Q: The target is a bacterial response regulator receiver protein: MGGVNFPVALKKSVFRNRKKKIHMRIMLVEDNDIFRETFKEELLGRLPSMIVKEAANGEEVIQKLNGFAPQIIFMDLNLPGENGFQLTQKIKAQFPNVRIALLTSFDFPECRQAAVQYGAERYFVKDSFSWDEIEEFIKGHSA

The starting minibinder is: MADKAEQEARRMREELKQLVQRNGGASPRAPEALEILFGLIEDVVKKIFESDSPELEEEWDFLARIFSSMLARFRRQ

The predicted pose of the binder on its target:
């Protein structure tokens, strides 16, 4: 076998400086274990560099916020104790830079209006959202 | 303002109860969504009772409007 290595610097130099993967810290707030685990699995399958922490209620969210410092929260509305609107308001008051998207079964205009009022950036309906929209929200434009 | 907001919240609670009885679960997600919005109304009434402010009055007006809008939606079924 002749030479040890055929690759030339030309091929390498053209494509070596592509953008790096972003490691985002994401909190997923949902009390339904099956939906929460399924959503997390699909999210990590599509975006394996994400770091995901789960919470099933408002107490767990508050306990985990400072230590985990999420950049994004996916928040269900129907939670035991404080609901997702109440939690969104509380979190945005203390952590205004955290990006919150609702992920909910409710598709009513009044709920969408409340989401905007209390500081949610996006509103995803569980049985009609697209993963392209989820990925666009995570990767893309801050509000 | 606190007494007025409390009286209106009591009327809203009674109207929600009658809506649930009248519909018998015909729109199962609607009563749940109204209960969630009503949780926000209860929070605002409690805050006004502790220390009223123009910001809390604006929040009350907003919540009263969207709650009434949602109730009207279900009356049109």
């Amino acid at each position: 076998m002749g030479g040890v290595n055929f690759p030339v610097a030309l091929k390498k130099s053209v494509f070596r400086n592509r953008k790096k993967k972003i490691h985002m810290r994401i909190m997923l707030v949902e009390d339904n274990d099956i939906f929460r685990e399924t959503f997390k699995e699909e999210l990590l399958g599509r975006l394996p560099s994400m770091i995901v922490k789960e919470a099933a209620n408002g107490e767990e969210v508050i306990q985990k916020l400072n230590g985990f410092a999420p950049q994004i929260i996916f928040m269900d509305l129907n939670l035991p104790g404080e609901n997702g609107f109440q939690l969104t308001q509380k979190i945005k008051a203390q952590f205004p830079n955290v990006r919150i998207a609702l992920l909910t079964s409710f598709d009513f205009p009044e709920c969408r209006q409340a989401a905007v009022q209390y500081g949610a950036e996006r509103y995803f309906v569980k049985d009609s959202f697209s993963w392209d929209e989820i990925e666009e929200f995570i990767k893309g434009h801050s509000a | 303002m606190a007494d007025k907001a409390e009286q209106e919240a009591r009327r809203m609670r009674e109207e929600l109860k009658q809506l649930v009885q009248r519909n018998g679960g015909a729109s199962p997600r609607a009563p749940e969504a109204l209960e969630i919005l009503f949780g926000l109304i209860e929070d605002v009434v409690k805050k006004i009772f502790e220390s009223d402010s123009p910001e809390l009055e604006e929040e009350w007006d907003f919540l009263a409007r969207i709650f009434s809008s949602m109730l009207a939606r279900f009356r049109r079924q």

A: All structures and binding outcomes here are computed predictions, not measurements.

Q: I need a binder at least as good as this parent sequence. Does replacing its Phe62 to Tyr clear that bar?

A: No, it is predicted to fall short. Phe62, on binder helix 3, rests against target Gln113, Ala114 and Gln117. Tyrosine keeps Gln117 and hydrogen-bonds to the Gln113 backbone but loses Ala114, suggesting that nonpolar packing matters more here.

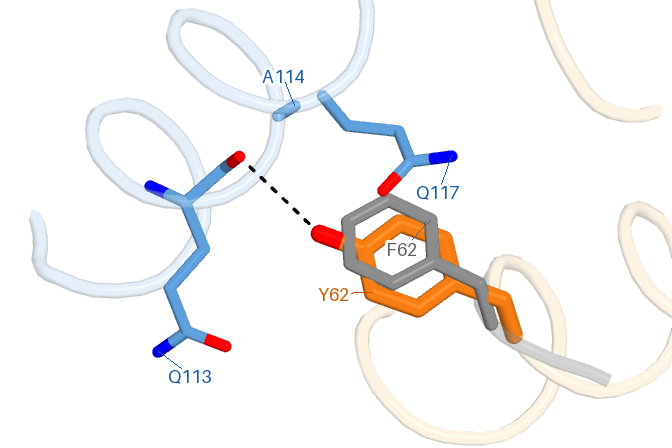
Phe62 to Tyr, with the old side chain gray, the new one orange, and target Gln113, Ala114 and Gln117 blue. Only one of the repeated predictions is pictured each time, with dashes for its possible hydrogen bonds; the text follows the consensus of the predictions, so the two can differ.

Q: With Arg29 to Asp, Leu63 to Phe and Arg73 to Glu, would the binder hold more firmly?

A: No, far less firmly, by prediction. In the parent sequence, Arg29 meets target Phe106 and Phe108, Leu63 meets target Tyr118, and Arg73 forms a salt bridge with target Glu110. The variant cannot be placed reliably, though repulsion from Glu110 may contribute.

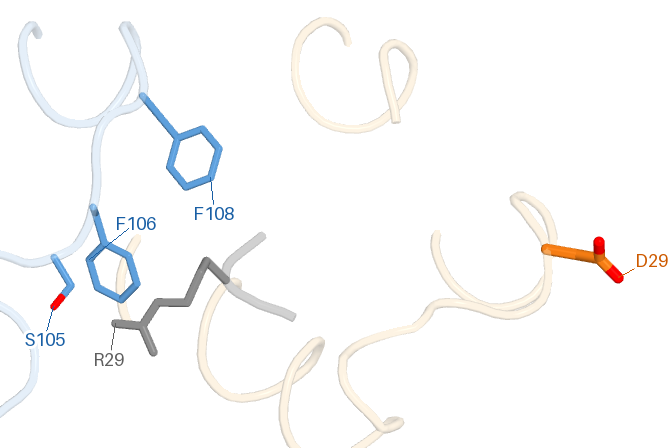
Arg29 to Asp, overlaid on the parent pose near target Phe106 and Phe108.

Q: Where does Glu32 to Leu with Leu40 to Phe stand?

A: Far behind the parent sequence in predicted binding. On binder helix 2, Glu32 lies against target Phe106, and Leu40 nestles among target Phe85, Gln86 and Tyr118. The new contacts are uncertain, but a rigid ring might crowd that site.

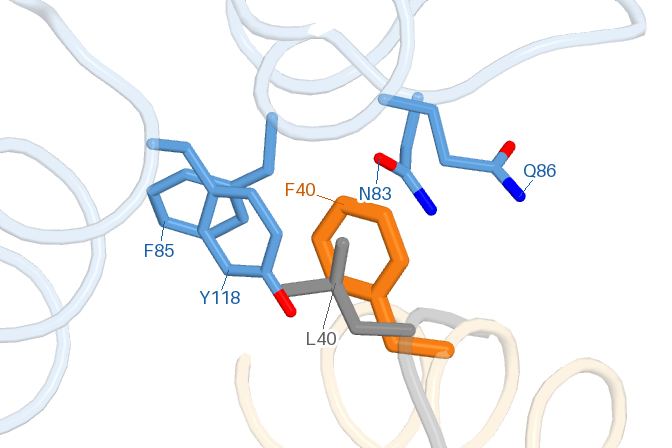
Leu40 to Phe beside target Phe85, Gln86 and Tyr118.

Q: How does Arg29 to Leu with Leu40 to Ser stack up?

A: It is computed to be far behind, with no dependable bound arrangement. Both replacements shorten side chains that cover target rings: Phe106 and Phe108 for the first, Phe85 and Tyr118 for the second. Either loss could matter.

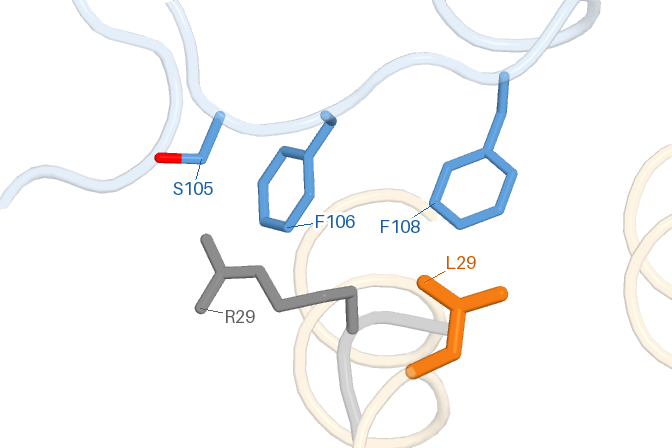
Arg29 to Leu, overlaid on the parent pose near target Phe106 and Phe108.

Q: Would you expect Ala30 to Met to loosen the hold?

A: No, it tightens the predicted hold. Ala30, on binder helix 2, only grazes target Phe108, whereas methionine's longer, flexible side chain settles against the ring, probably burying more nonpolar surface. Met30 joins the parent sequence.

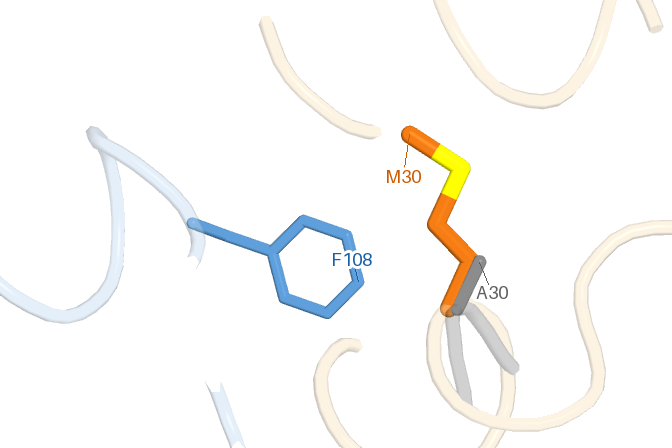
Ala30 to Met beside target Phe108.

Q: Is Leu40 to Gln with Arg73 to Lys at least as good as this new parent sequence?

A: No, it is predicted to fall far short, and its placement is unresolved. Lysine keeps the charge that pairs with target Glu110, while glutamine puts a polar amide where leucine meets target Phe85 and Tyr118. This trial cannot separate their effects.

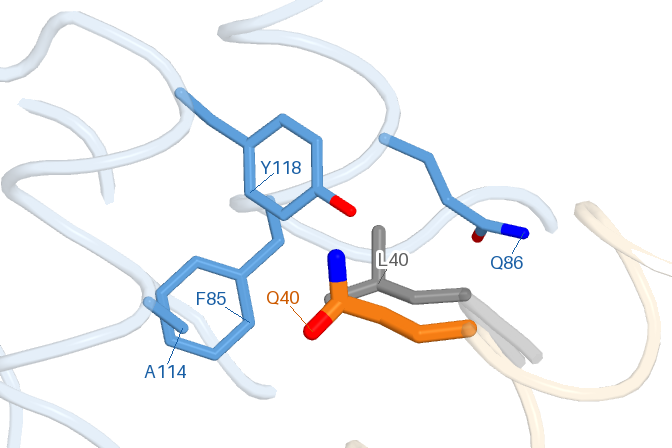
Leu40 to Gln, overlaid on the parent pose near target Phe85, Gln86 and Tyr118.

Q: Would Met70 to Phe give a firmer grip?

A: No, the modelled grip is about the same. Both side chains reach from binder helix 3 to target Phe108 and Glu110, although a backbone hydrogen bond with Glu110 disappears. The ring seems to add little, and Met70 stays.

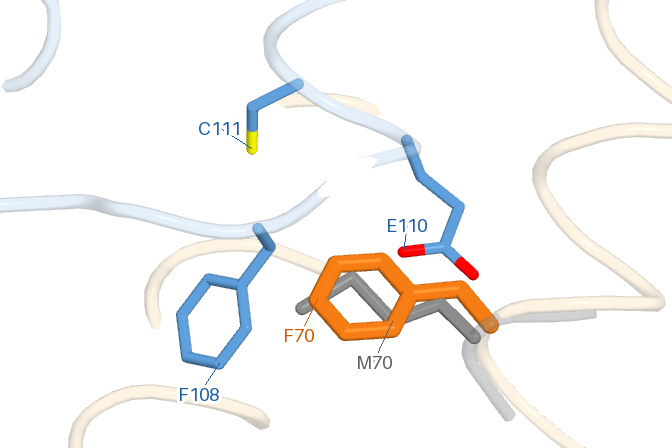
Met70 to Phe beside target Phe108 and Glu110.

Q: Where do Arg29 to Lys, Glu32 to Gln and Arg73 to Lys leave the binder?

A: Ahead in predicted binding, so all three enter the parent sequence. Lys29 still lies along target Phe106 and Phe108 and adds a salt bridge to target Asp127. Gln32 retains target Phe106, while Lys73 loses target Pro109 but keeps the Glu110 bridge. The new charge pair may help, though no replacement is isolated.

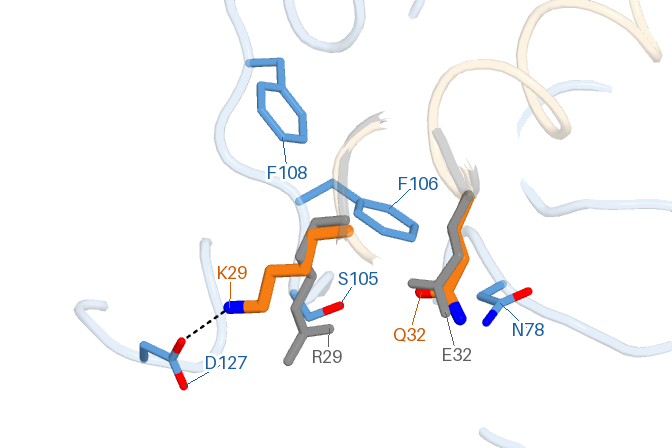
Arg29 to Lys and Glu32 to Gln beside target Phe106, Phe108 and Asp127.

Q: How does Asp43 to Ser compare?

A: Roughly level, by prediction. Asp43, on binder helix 2, hydrogen-bonds to target Gln86, which serine hardly reaches. Binder Gly39 also loses its backbone hydrogen bond there. These bonds seem to contribute little, perhaps because water can substitute. Asp43 stays.

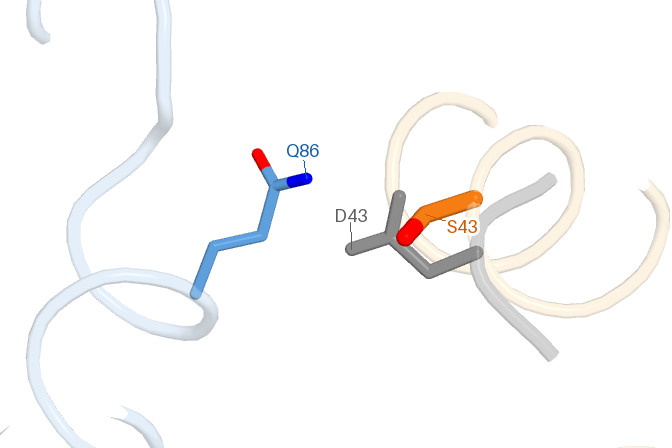
Asp43 to Ser beside target Gln86.

Q: Would Leu40 to Gln, Glu59 to Asp and Ile66 to Leu loosen the hold?

A: Yes, the expected hold is much looser. Binder Leu40 and Glu59 both engage target Tyr118, the latter with a hydrogen bond, and Ile66 sits against target Glu110 and Ala114. Without a trustworthy pose for the variant, the cause stays open.

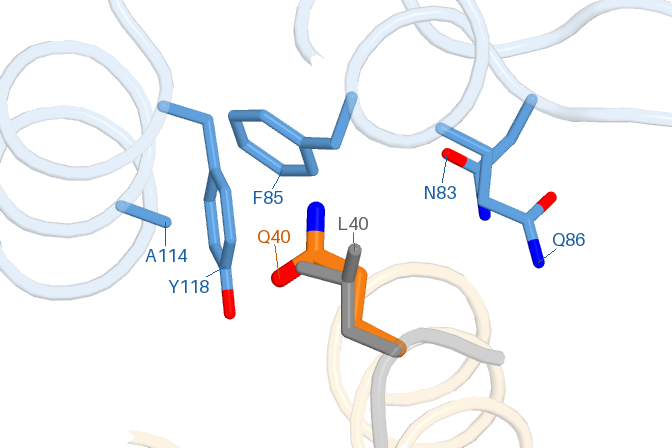
Leu40 to Gln, overlaid on the parent pose near target Phe85, Ala114 and Tyr118.

Q: Does combining Glu59 to Asp, Ile66 to Leu and Met70 to Leu at least match the parent sequence?

A: No, predicted binding falls far short, even with Leu40 intact. The new contacts are uncertain. The shorter aspartate may miss target Tyr118, and the leucines may fit differently against target Phe108, Glu110 and Ala114.

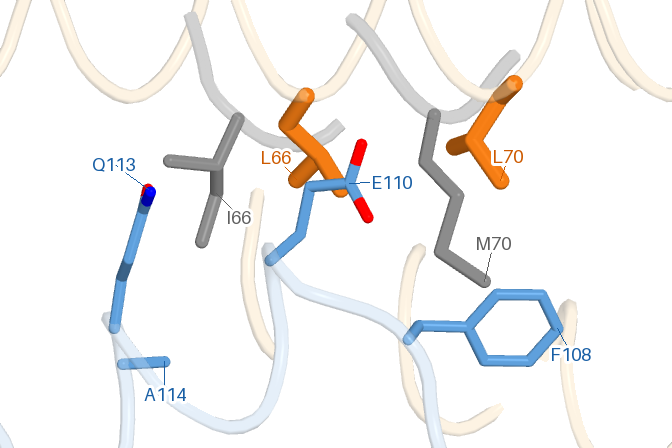
Ile66 to Leu and Met70 to Leu beside target Phe108, Glu110 and Ala114.

Q: With Gln32 to Asn, Leu37 to Arg and Ile66 to Tyr, would it hold more firmly?

A: No, far less firmly in the prediction, which finds no convincing placement. Leu37, on binder helix 2, touches target Phe85, where burying a charge could be costly. Tyrosine might also crowd target Ala114, and asparagine has less reach toward target Phe106.

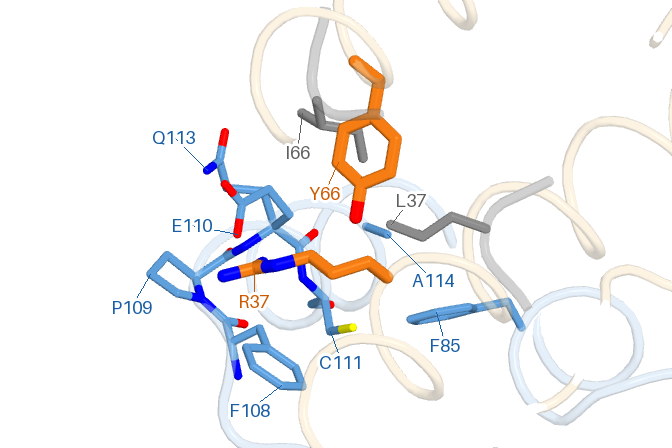
Leu37 to Arg and Ile66 to Tyr, overlaid on the parent pose near target Phe85, Glu110 and Ala114.

Q: Where does Leu40 to Gln with Glu59 to Asp stand?

A: Far behind in computed binding, with no reliable pose. Ile66 is untouched, so this pair is enough for a large loss, possibly by disturbing both the packing and the hydrogen bond at target Tyr118.

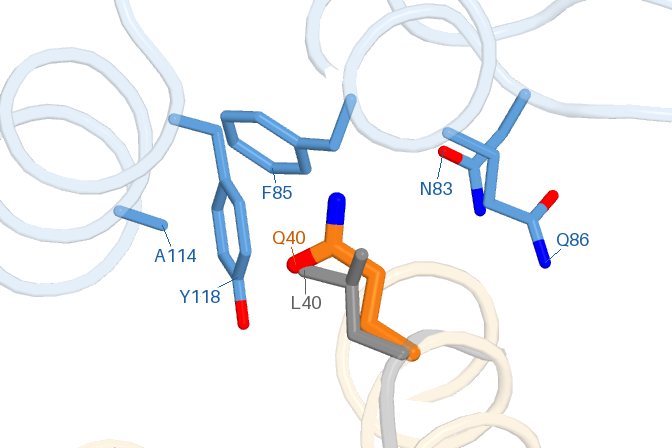
Leu40 to Gln, overlaid on the parent pose near target Phe85, Gln86 and Tyr118.

Q: How do Ala33 to Leu, Leu37 to Phe and Leu40 to Met stack up?

A: Far behind, by prediction. Each keeps its old target partners and gains more: Cys111 for Leu33, Cys111 and Ala114 for Phe37, and Asn83 for Met40. However, binder Ile36 loses target Leu77 and Phe85 and its backbone hydrogen bond with Asn83. The added bulk may lift that part of helix 2 away.

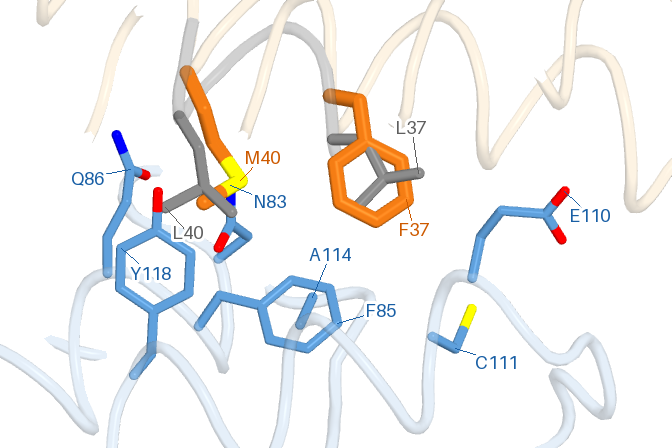
Leu40 to Met and Leu37 to Phe beside target Asn83, Phe85, Cys111 and Ala114.

Q: Would you expect Leu40 to Gln with Ile66 to Leu to loosen the grip?

A: Yes, the modelled grip loosens. Gln40 keeps leucine's partners and hydrogen-bonds to target Gln89, Tyr118 and the Gln86 backbone, while Leu66 adds target Gln113. These gains do not explain the decline, though stripping water from an amide has a cost.

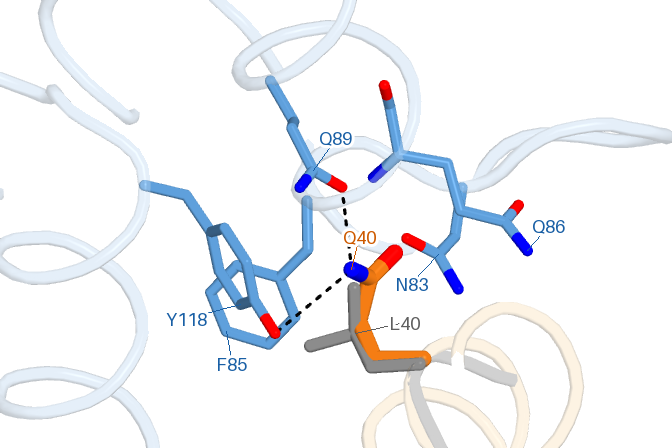
Leu40 to Gln beside target Gln86, Gln89 and Tyr118.

Q: Does a variant with Leu37 to Phe, Glu59 to Asp and Phe62 to Tyr measure up to the parent sequence?

A: No, it is predicted to fall far short. Phe37 adds target Glu110, Cys111 and Ala114, but Tyr62 retains only target Gln117. Binder Asp59 and Leu63 lose target Tyr118, and hydrogen bonds to target Gln86 vanish. Those losses plausibly outweigh the extra packing.

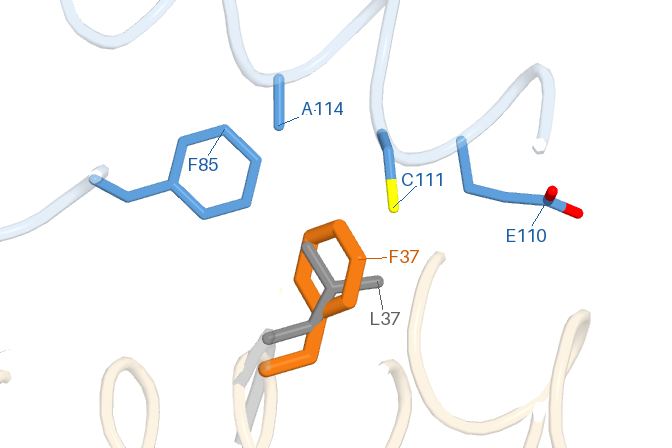
Leu37 to Phe beside target Phe85, Glu110, Cys111 and Ala114.

Q: Would Ala5 to Tyr with Pro28 to Thr make the hold firmer?

A: Yes, the predicted hold is firmer, and both join the parent sequence. Neither binder position, 5 in helix 1 or 28 in a loop, steadily touches the target before or after. Binder Lys29 gains contact with target Ser105, perhaps through a loop adjustment, but the cause is unclear.

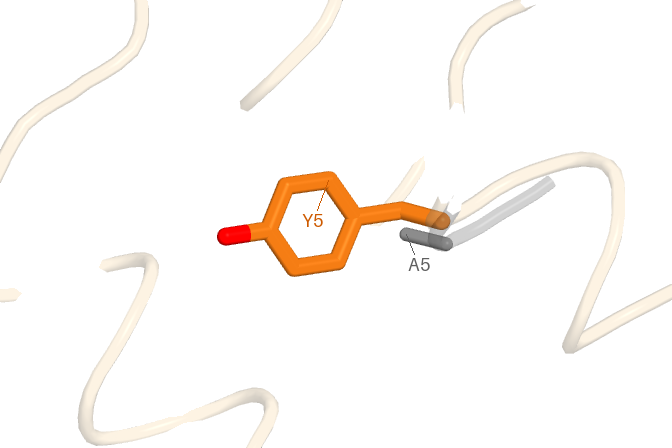
Ala5 to Tyr, with no target residue close enough to draw.

Q: Where does Leu40 to Gln with Met70 to Leu stand against that parent sequence?

A: About level in predicted binding, so neither is kept. Gln40 preserves leucine's packing and hydrogen-bonds to target Gln89 and the Gln86 backbone. Leu70, like methionine, meets target Phe108 and Glu110. Glutamine thus seems tolerable in some sequence backgrounds.

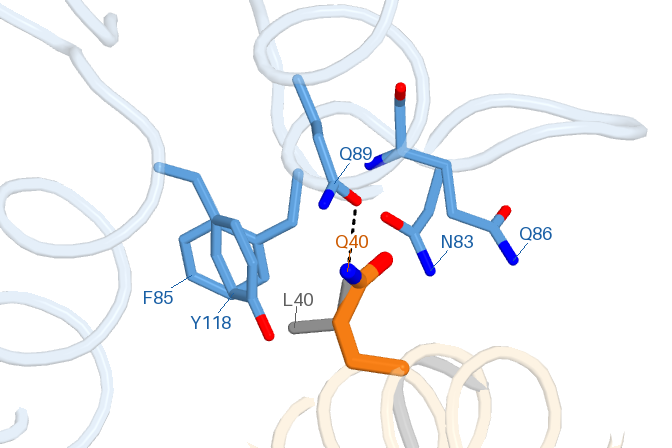
Leu40 to Gln beside target Phe85, Gln86, Gln89 and Tyr118.

Q: Which design is best overall?

A: The one carrying Ala5 to Tyr, Pro28 to Thr, Arg29 to Lys, Ala30 to Met, Glu32 to Gln and Arg73 to Lys: MADKYEQEARRMREELKQLVQRNGGASTKMPQALEILFGLIEDVVKKIFESDSPELEEEWDFLARIFSSMLAKFRRQ

It is predicted to bind far better than the start, with a confidently modelled interface.

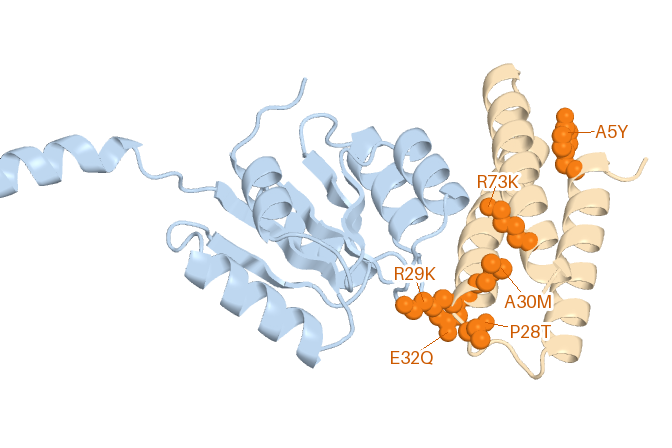
The final complex, with the target pale blue, the binder pale orange and the changed side chains as orange spheres.

Q: What does this target want from a binder?

A: The predictions favor closely fitted nonpolar side chains over the target's aromatic rings. Binder Met30 and Ala33 cover the target's Phe106 and Phe108 patch, binder Ile36, Leu37 and Leu40 surround target Phe85, and binder Leu63 meets target Tyr118. Binder Phe62, Ile66 and Met70 follow the target from Phe108 to Gln117, with some latitude for other nonpolar residues at 70.

Around that core, they favor binder Lys29 near target Asp127, a positive residue at 73 facing target Glu110, and a glutamate at 59 to reach target Tyr118. The hydrogen bond from binder Asp43 appears dispensable.

They disfavor tyrosine at 62 and enlarging 33, 37 and 40 together. Reversing the charges at 29 and 73, putting arginine at 37 and shortening Glu59 also look risky, though each comes with other replacements. Leucine is the safest choice at 40, where added hydrogen bonds bring no predicted gain in the combinations tried.